Researcher: The target is an EthD domain-containing protein from Herpotrichiellaceae: MAEASNQADGVSPRNPSHPVTMLAFVTRSEHLSVEEFQKHWVENHGPLVGKFLSSMGVLSYRQFHIDQRNNPLGYDGIVQLEIPSLETWGKISSDKYYQEVIVPDEQKFFQSAKMVILTGQNYSVVEGGQYVLNK

The starting design is a 68-residue minibinder: GYVKLDDFLRLFIPLAEEDLGPDDIAELERFLKELDDKKQGKITEKDMQIAFGAKYYEIKKASRARNQ

Folding the sequences together gives this model.
């Protein structure tokens, strides 16, 4: 058994066989209230993109709706997209549905110019109340 | 701006290197630099991400066609 472990002080080195997680920090369009932004995202945008993302091989799509009572960074939400590799994002980016349906809908409720994107890898330690590290 | 492009490249080129060879990486990197120059630093991060993804896929498809 390998001695490699998640030390108390470190993040594990990147593991190329693990999926990639993309996090997009988004700011709502200026004409929307927080409530209107959240409603559009959950009720309109989510259904618009969900089956498409699933069909393209996306492993997880989550919407983090930031609690505005404590929002020191000033974003309104975080998109979490987990994909097997960058090829999946390439396939999505090249698709007409993404370009002609999804992107225009995004422009209705968040500001593309203020979006910040990070990539990384999720390491699950506890899931559903169970310790699962090394899975 | 160029600072944004450099930051983008530092984050995403290493990921692409896991899958693409050096010539393909050079093509991808040049494409992104030319795109930024043409727009004179007016490309949003979202637009850069979309362009990166589409070009990556194009390169992968060409590579597979050559290797069949």
């Amino acid at each position: 058994m390998a001695e490699a472990s998640n030390q108390a002080d470190g993040v594990s080195p990147r593991n190329p066989s693990h999926p990639v997680t993309m996090l997009a920090f988004v700011t709502r369009s200026e004409h929307l209230s927080v409530e209107e932004f959240q409603k559009h995202w959950v009720e309109n945008h989510g259904p618009l993109v969900g089956k498409f993302l699933s069909s393209m091989g996306v492993l997880s799509y989550r919407q983090f709706h930031i609690d505005q009572r404590n929002n020191p960074l000033g974003y309104d939400g975080i998109v979490q997209l987990e994909i097997p590799s960058l090829e999946t994002w390439g396939k999505i980016s090249s698709d007409k549905y993404y370009q002609e349906v999804i992107v225009p809908d995004e422009q209705k409720f968040f500001q593309s110019a203020k979006m910040v994107i990070l990539t990384g890898q999720n390491y699950s330690v506890v899931e559903g109340g169970q310790y699962v590290l090394n899975k | 701006g160029y600072v944004k492009l450099d930051d983008f490249l530092r984050l995403f080129i290493p990921l692409a290197e896991e899958d693409l060879g050096p010539d393909d990486i050079a093509e991808l990197e040049r494409f992104l630099k030319e795109l930024d120059d043409k727009k004179q630093g007016k490309i949003t991060e979202k637009d850069m991400q979309i362009a990166f993804g589409a070009k990556y896929y194009e390169i992968k498809k060409a590579s597979r066609a050559r290797n069949q």

Where do they meet?

Modeller: The binder's third helix lies against the target's helical stretch from Leu86 to Tyr98 and reaches Ile117 on a strand. Its first helix touches target Arg14 and Thr119. All structures and outcomes here are predictions, untested by experiment. Each round is compared with the incumbent, the best design so far.

Researcher: Y57L replaces a third-helix tyrosine resting on target Glu87, Gly90 and Lys91. True or false: the variant binds less tightly than the start.

Modeller: True, it is predicted to bind far less tightly. No reliable bound arrangement emerges, perhaps because leucine cannot cover that helical surface as the broad ring does.

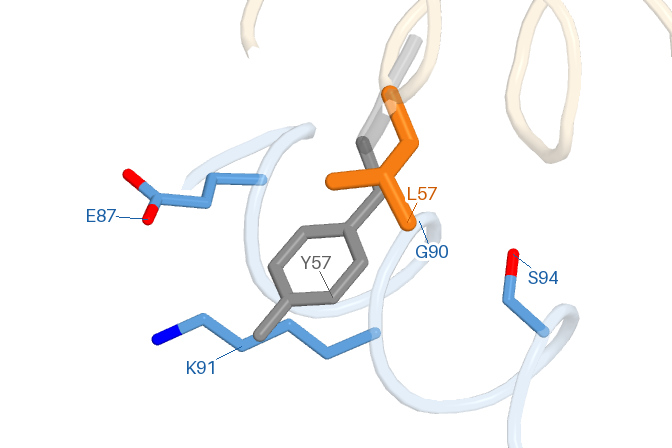
Y57L near target Glu87, Gly90 and Lys91, with the old side chain gray, the new one orange and target residues blue. The close-ups each come from a single predicted structure, whose polar contacts are dashed; a bond that most other predictions lack is treated as absent in the text.

Researcher: In the binder's first helix, Leu15 touches target Arg14, Leu86 and Thr119, while Glu18 touches target Pro16 and forms a salt bridge with Arg14. Is L15M+E18K worth synthesizing for tighter binding?

Modeller: No, it is expected to bind far worse. Its placement is uncertain. Lysine could repel target Arg14, but the methionine may also contribute.

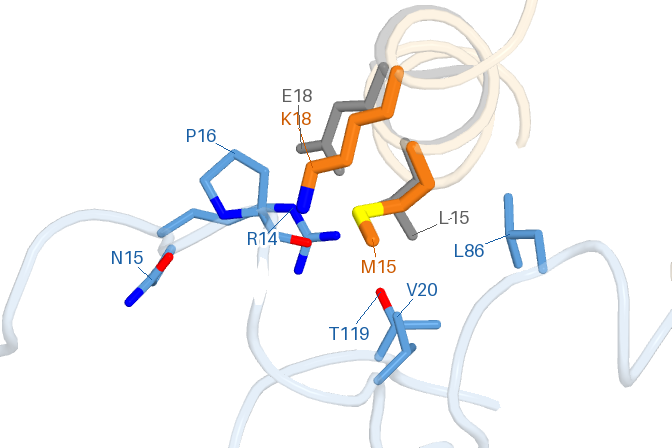
L15M+E18K overlaid on the incumbent's pose, near target Arg14, Pro16 and Leu86.

Researcher: I50V+Y57F trims the third-helix isoleucine touching target Tyr98 and removes binder Tyr57's hydroxyl. Is it true that this impairs recognition?

Modeller: True, predicted recognition suffers greatly, with no convincing pose. Both swaps are conservative, so the fit seems sensitive at one or both positions.

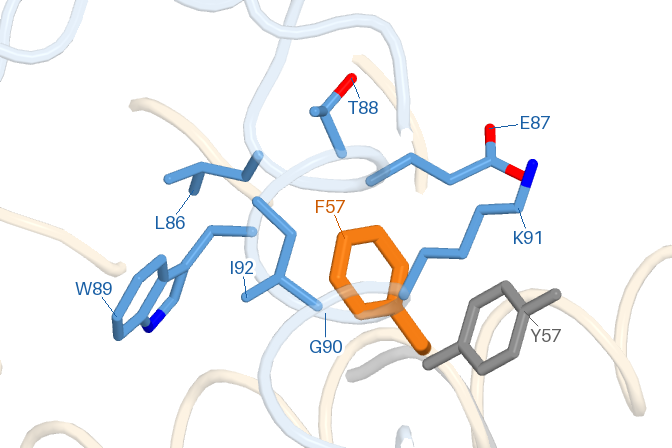
Y57F overlaid on the incumbent's pose, near target Glu87, Gly90 and Lys91.

Researcher: L15F+E18W+E45L changes both first-helix neighbours of target Arg14, plus third-helix Glu45, which hydrogen-bonds to target Ile117's backbone. Is that likely to strengthen binding?

Modeller: No, modelled binding is much weaker. The binder finds no dependable position, possibly because the hydrophobic replacements cannot reproduce either glutamate's polar contact.

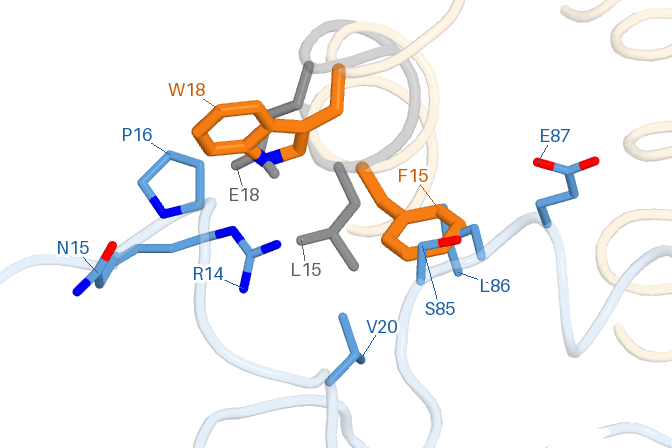
L15F+E18W overlaid on the incumbent's pose, near target Arg14, Pro16 and Leu86.

Researcher: E18Q+Q49M+G53H neutralizes target Arg14's partner and alters the third helix. There, Gln49 touches target Ile117 and makes a backbone hydrogen bond to Trp89, while Gly53 grazes target Trp89, Gly90 and Ser93. With only these differences, would binding remain the same?

Modeller: No, predicted binding falls sharply, leaving the contacts unresolved. Histidine may crowd the space beside the target helix, though it isn't tested alone.

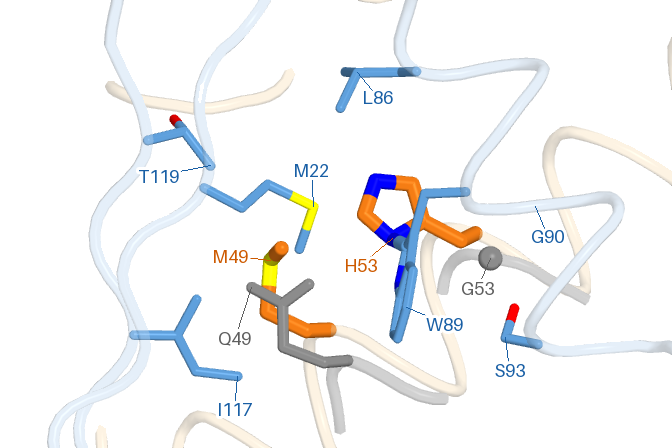
Q49M+G53H near target Trp89, Gly90, Ser93 and Ile117.

Researcher: True or false: L15F alone, replacing the leucine against target Arg14, Leu86 and Thr119, loosens binding.

Modeller: True, the computed loss is large, and no pose is trustworthy. The rigid ring may be too bulky here, which could also account for the L15F+E18W+E45L result.

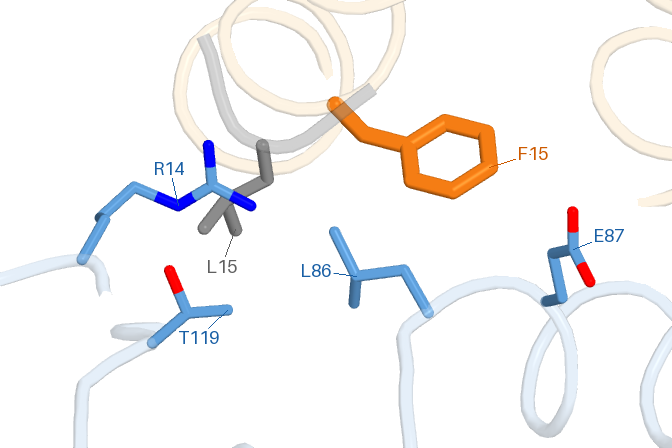
L15F near target Arg14, Leu86 and Thr119.

Researcher: L11K+L15A+E45R replaces first-helix Leu11, which brushes target Thr119, along with that same Leu15 and the glutamate bonded to target Ile117. Is it worth making?

Modeller: No, it is predicted to bind far worse and has no settled placement. Lost hydrophobic bulk and added positive charge are both plausible causes.

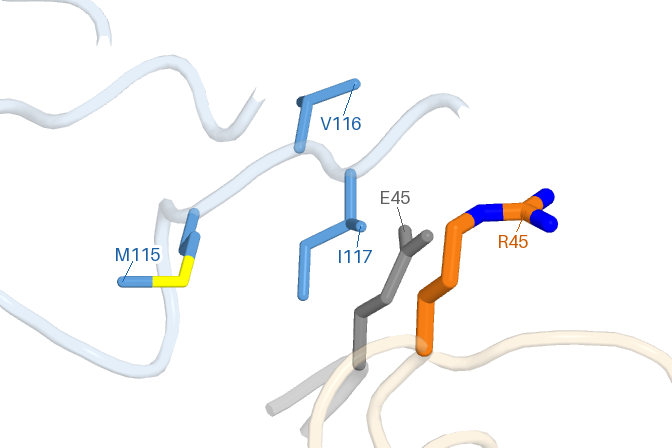
E45R near target Met115, Val116 and Ile117.

Researcher: Y57H puts a different ring where tyrosine meets target Glu87, Gly90 and Lys91. Suppose I say it impairs recognition. True?

Modeller: True, severely so in the prediction, with no credible complex. Histidine is smaller and more polar, suggesting that aromatic character alone is insufficient.

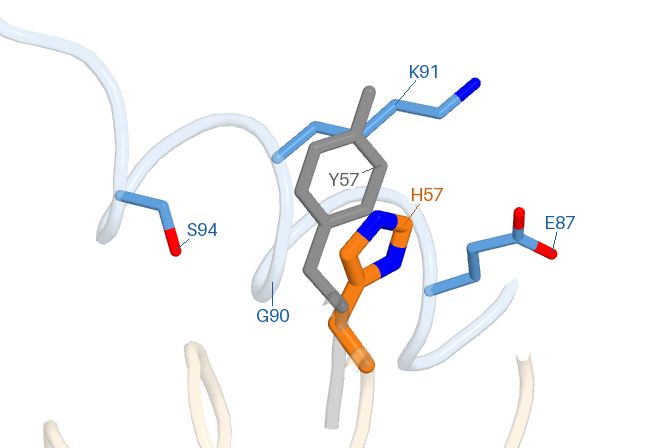
Y57H near target Glu87, Gly90 and Lys91.

Researcher: In the third helix, Lys46 hydrogen-bonds to target Tyr98, pairs with Glu106 and touches Ser112 and Met115. Binder Tyr56 lies on target Leu86 and Glu87, next to the tyrosine just discussed. Is K46Y+Y56F+Y57L likely to strengthen binding?

Modeller: No, expected binding is far weaker, and new contacts cannot be assigned. Y57L is damaging by itself, so this says little about its companions.

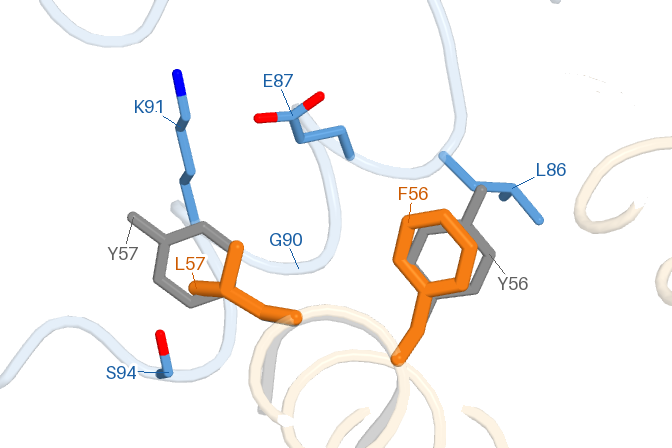
Y56F+Y57L near target Leu86, Glu87 and Lys91.

Researcher: E18L+E45W+Y56F changes residues touching target Arg14, Ile117 and Leu86, respectively. With nothing else altered, would binding stay the same?

Modeller: No, it is predicted to decrease. The pose is doubtful, but losing both glutamates' polar contacts may matter. The start remains the incumbent.

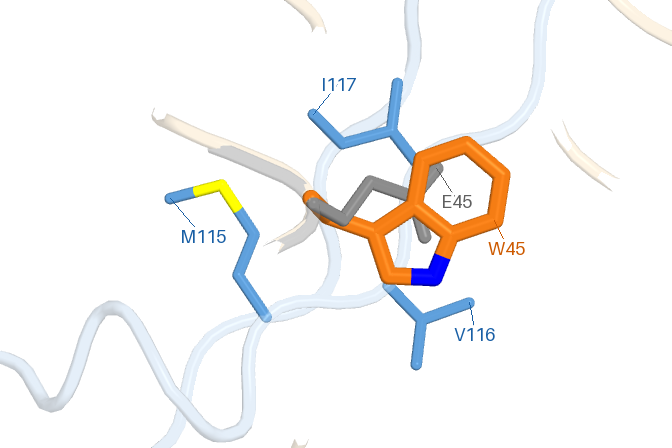
E45W near target Met115, Val116 and Ile117.

Researcher: Q49L replaces the glutamine lying against target Ile117 and bonded through the backbone to Trp89. True or false: it binds less tightly.

Modeller: False, it is predicted to bind far more tightly and becomes the incumbent. Leucine keeps both contacts and adds packing against target Trp89. A nonpolar side chain probably suits the space between tryptophan and isoleucine better than an amide, which is costly to bury. Elsewhere, binder Leu11 settles against target Thr119, and binder Ala54 gains a backbone hydrogen bond to target Ser93.

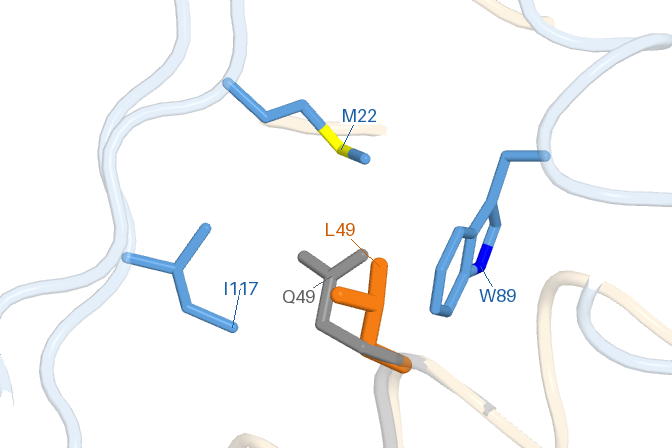
Q49L near target Met22, Trp89 and Ile117.

Researcher: E18D shortens the acid paired with target Arg14. Is it worth synthesizing for tighter binding?

Modeller: Probably not; predicted binding looks unchanged, so glutamate stays. Aspartate keeps the salt bridge and touches target Pro16, while binder Leu11 slips off target Thr119. Charge may matter more than reach here.

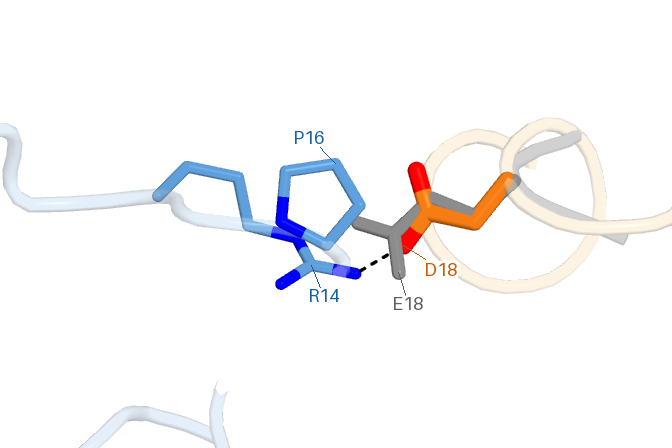
E18D near target Arg14 and Pro16.

Researcher: The binder's terminal Gly1 shares a backbone hydrogen bond with target Ala113, and third-helix Lys60 leans on target Glu87. Is it true that G1Q+K60E impairs recognition?

Modeller: Not true; modelled recognition holds steady, and the incumbent stays. Glutamine keeps the bond, which needs no side chain. Binder Glu60 still touches target Glu87 despite their like charges, though binder Tyr57 loses that contact. The contacts don't explain why this is tolerated.

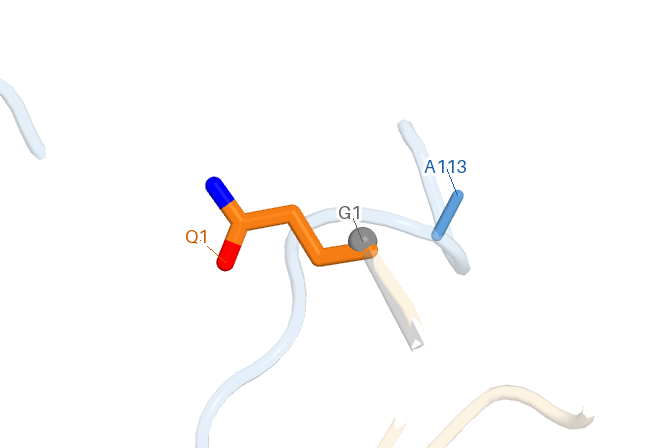
G1Q near target Ala113.

Researcher: E45S+Y56F+K60L replaces the glutamate bonded to target Ile117, the tyrosine on target Leu86 and Glu87, and the lysine on Glu87. Is stronger binding likely?

Modeller: Yes, according to the prediction, and all three swaps carry forward. Binder Ser45 touches Ile117 without the hydrogen bond, Phe56 retains only Leu86, and Leu60 rests on Glu87. A more hydrophobic face near target Leu86 may help, but no swap can be credited separately.

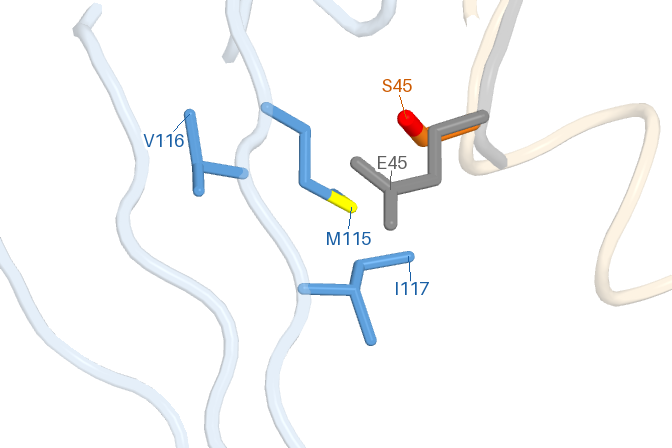
E45S near target Met115, Val116 and Ile117.

Researcher: Binder Lys46 now engages target Tyr98, Glu106 and Met115, while binder Leu49 nestles among target Met22, Trp89 and Ile117. If K46F+L49G were the only difference, would binding remain the same?

Modeller: No, computed binding decreases. Phenylalanine touches target Val103, Phe110, Ser112 and Met115 but gives up lysine's hydrogen bond and salt bridge. Glycine keeps only the backbone bond to Trp89. Either loss could outweigh the new packing.

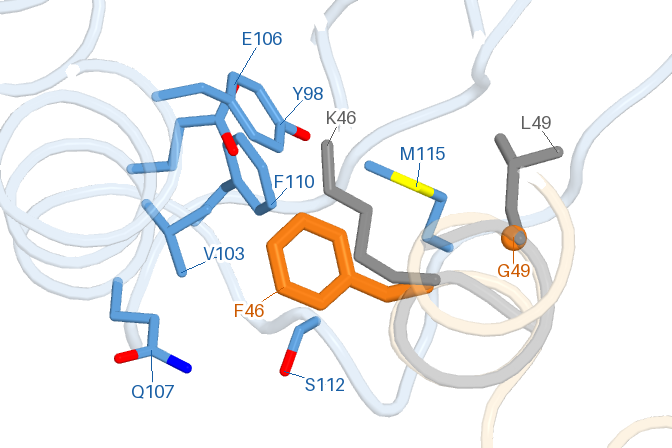
K46F+L49G with target Tyr98, Val103, Glu106, Phe110 and Met115.

Researcher: K39N changes a second-helix lysine with no lasting target contact. True or false: the variant binds less tightly.

Modeller: False; predicted binding is roughly equal, and the swap is not kept. Asparagine also stays off the target, which probably explains it. Binder Leu15's packing and Glu18's salt bridge with target Arg14 disappear at no evident cost.

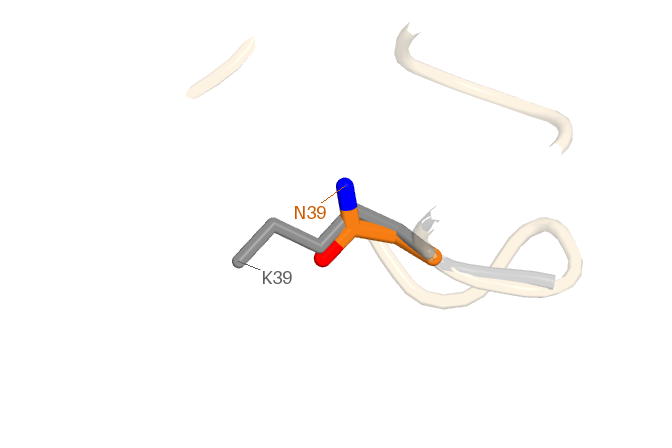
K39N, with no target residue close enough to draw.

Researcher: Binder Leu11 now lies on target Leu118 and Thr119, and binder Gly53 skims target Trp89, Gly90, Ser93 and Ser94. Is L11Q+G53H worth making?

Modeller: No, it is expected to bind far worse. Glutamine finds no stable partner, and histidine presses on Trp89. Binder Phe12 and Leu15 trade target Thr119 and Val20 for Leu86, binder Ala54 gains packing on target Ser93, and binder Thr44 leaves target Ala113. Bulk at position 53 may be shifting the whole binder.

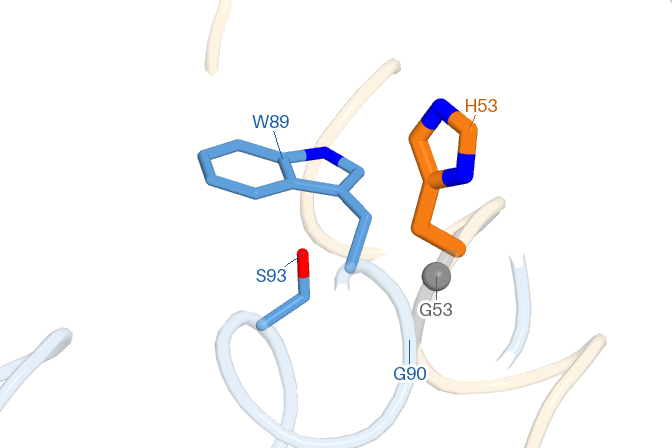
G53H near target Trp89, Gly90 and Ser93.

Researcher: L11Q+S45Q replaces that same leucine on target Leu118 and Thr119, plus the serine touching target Ile117. I claim it impairs recognition. True?

Modeller: Not true; predicted recognition improves, making this the incumbent. Both glutamines hydrogen-bond to Ile117's backbone, and binder Gln45 and Lys46 pack against that residue, although binder Leu49 loses target Met22. Long amide side chains plausibly suit the strand's exposed backbone. L11Q's presence here also points to G53H as the previous round's likelier problem.

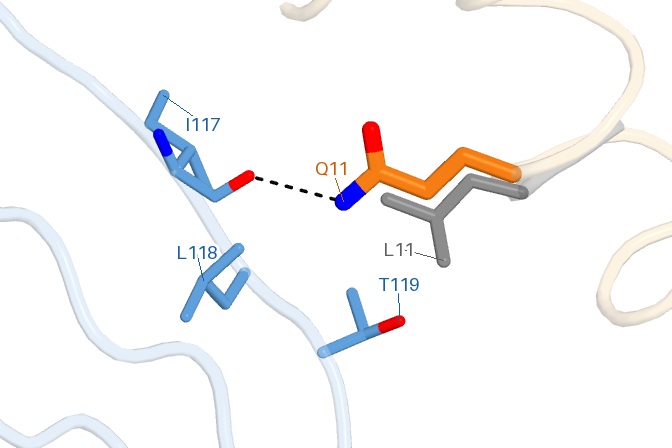
L11Q near target Ile117, Leu118 and Thr119.

Researcher: L49V+G53A+F56M changes the leucine on target Trp89 and Ile117, the glycine skimming the target helix, and the phenylalanine on target Leu86. Is it likely to strengthen binding?

Modeller: No, modelled binding is far weaker. Valine keeps Ile117 and the backbone bond but no longer packs against Trp89, which alanine now touches. Methionine makes no lasting contact. Binder Gln11, Leu15 and Phe52 also lose their holds on target Ile117, Val20 and Leu86, respectively. Poorer filling and crowding at position 53 could both contribute.

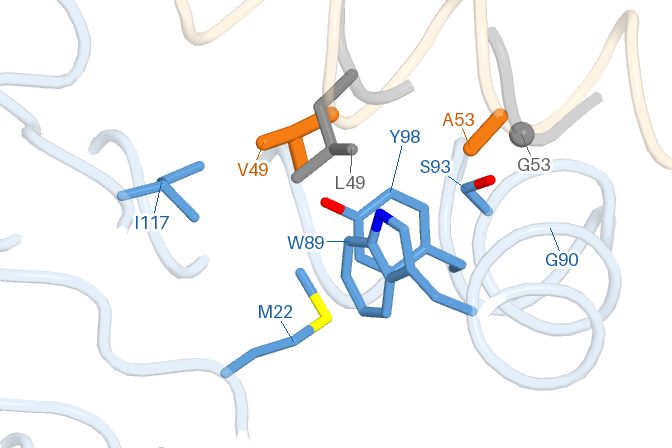
L49V+G53A near target Trp89, Gly90, Ser93 and Ile117.

Researcher: Which design is best overall?

Modeller: The one carrying L11Q+E45Q+Q49L+Y56F+K60L, predicted to bind far better than the start: GYVKLDDFLRQFIPLAEEDLGPDDIAELERFLKELDDKKQGKITQKDMLIAFGAKFYEILKASRARNQ

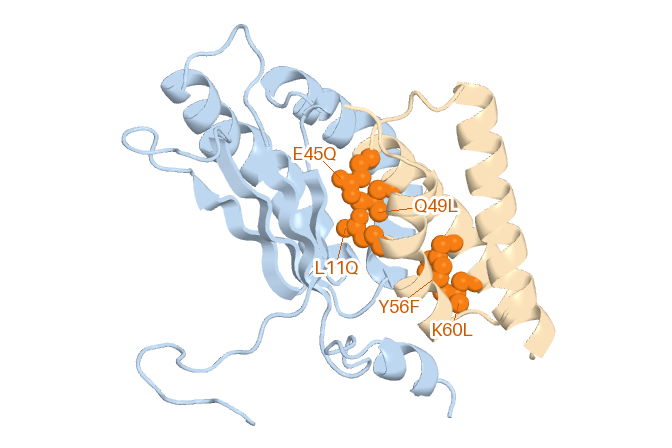
The final complex, with the target pale blue, the binder pale orange and side chains that differ from the start as orange spheres.

Researcher: So what does this target want from a binder?

Modeller: The predictions favor a closely fitted hydrophobic centre. The clearest evidence supports leucine at binder position 49 against target Trp89 and Ile117, leucine at 15 near target Val20 and Leu86, and tyrosine at 57 across target Glu87, Gly90 and Lys91. Binder Phe52 and Phe56 also cover Leu86, with Leu60 nearby, though their separate contributions are unknown.

Around that centre, with less certainty, they favor polar partners: glutamines at 11 and 45 for target Ile117's backbone, lysine at 46 for target Tyr98 and Glu106, and either acid at 18 for target Arg14.

They argue against phenylalanine at 15 and leucine or histidine at 57. Shrinking Leu49 or enlarging Gly53 in the binder also looks unfavorable, although that evidence comes only from combined swaps.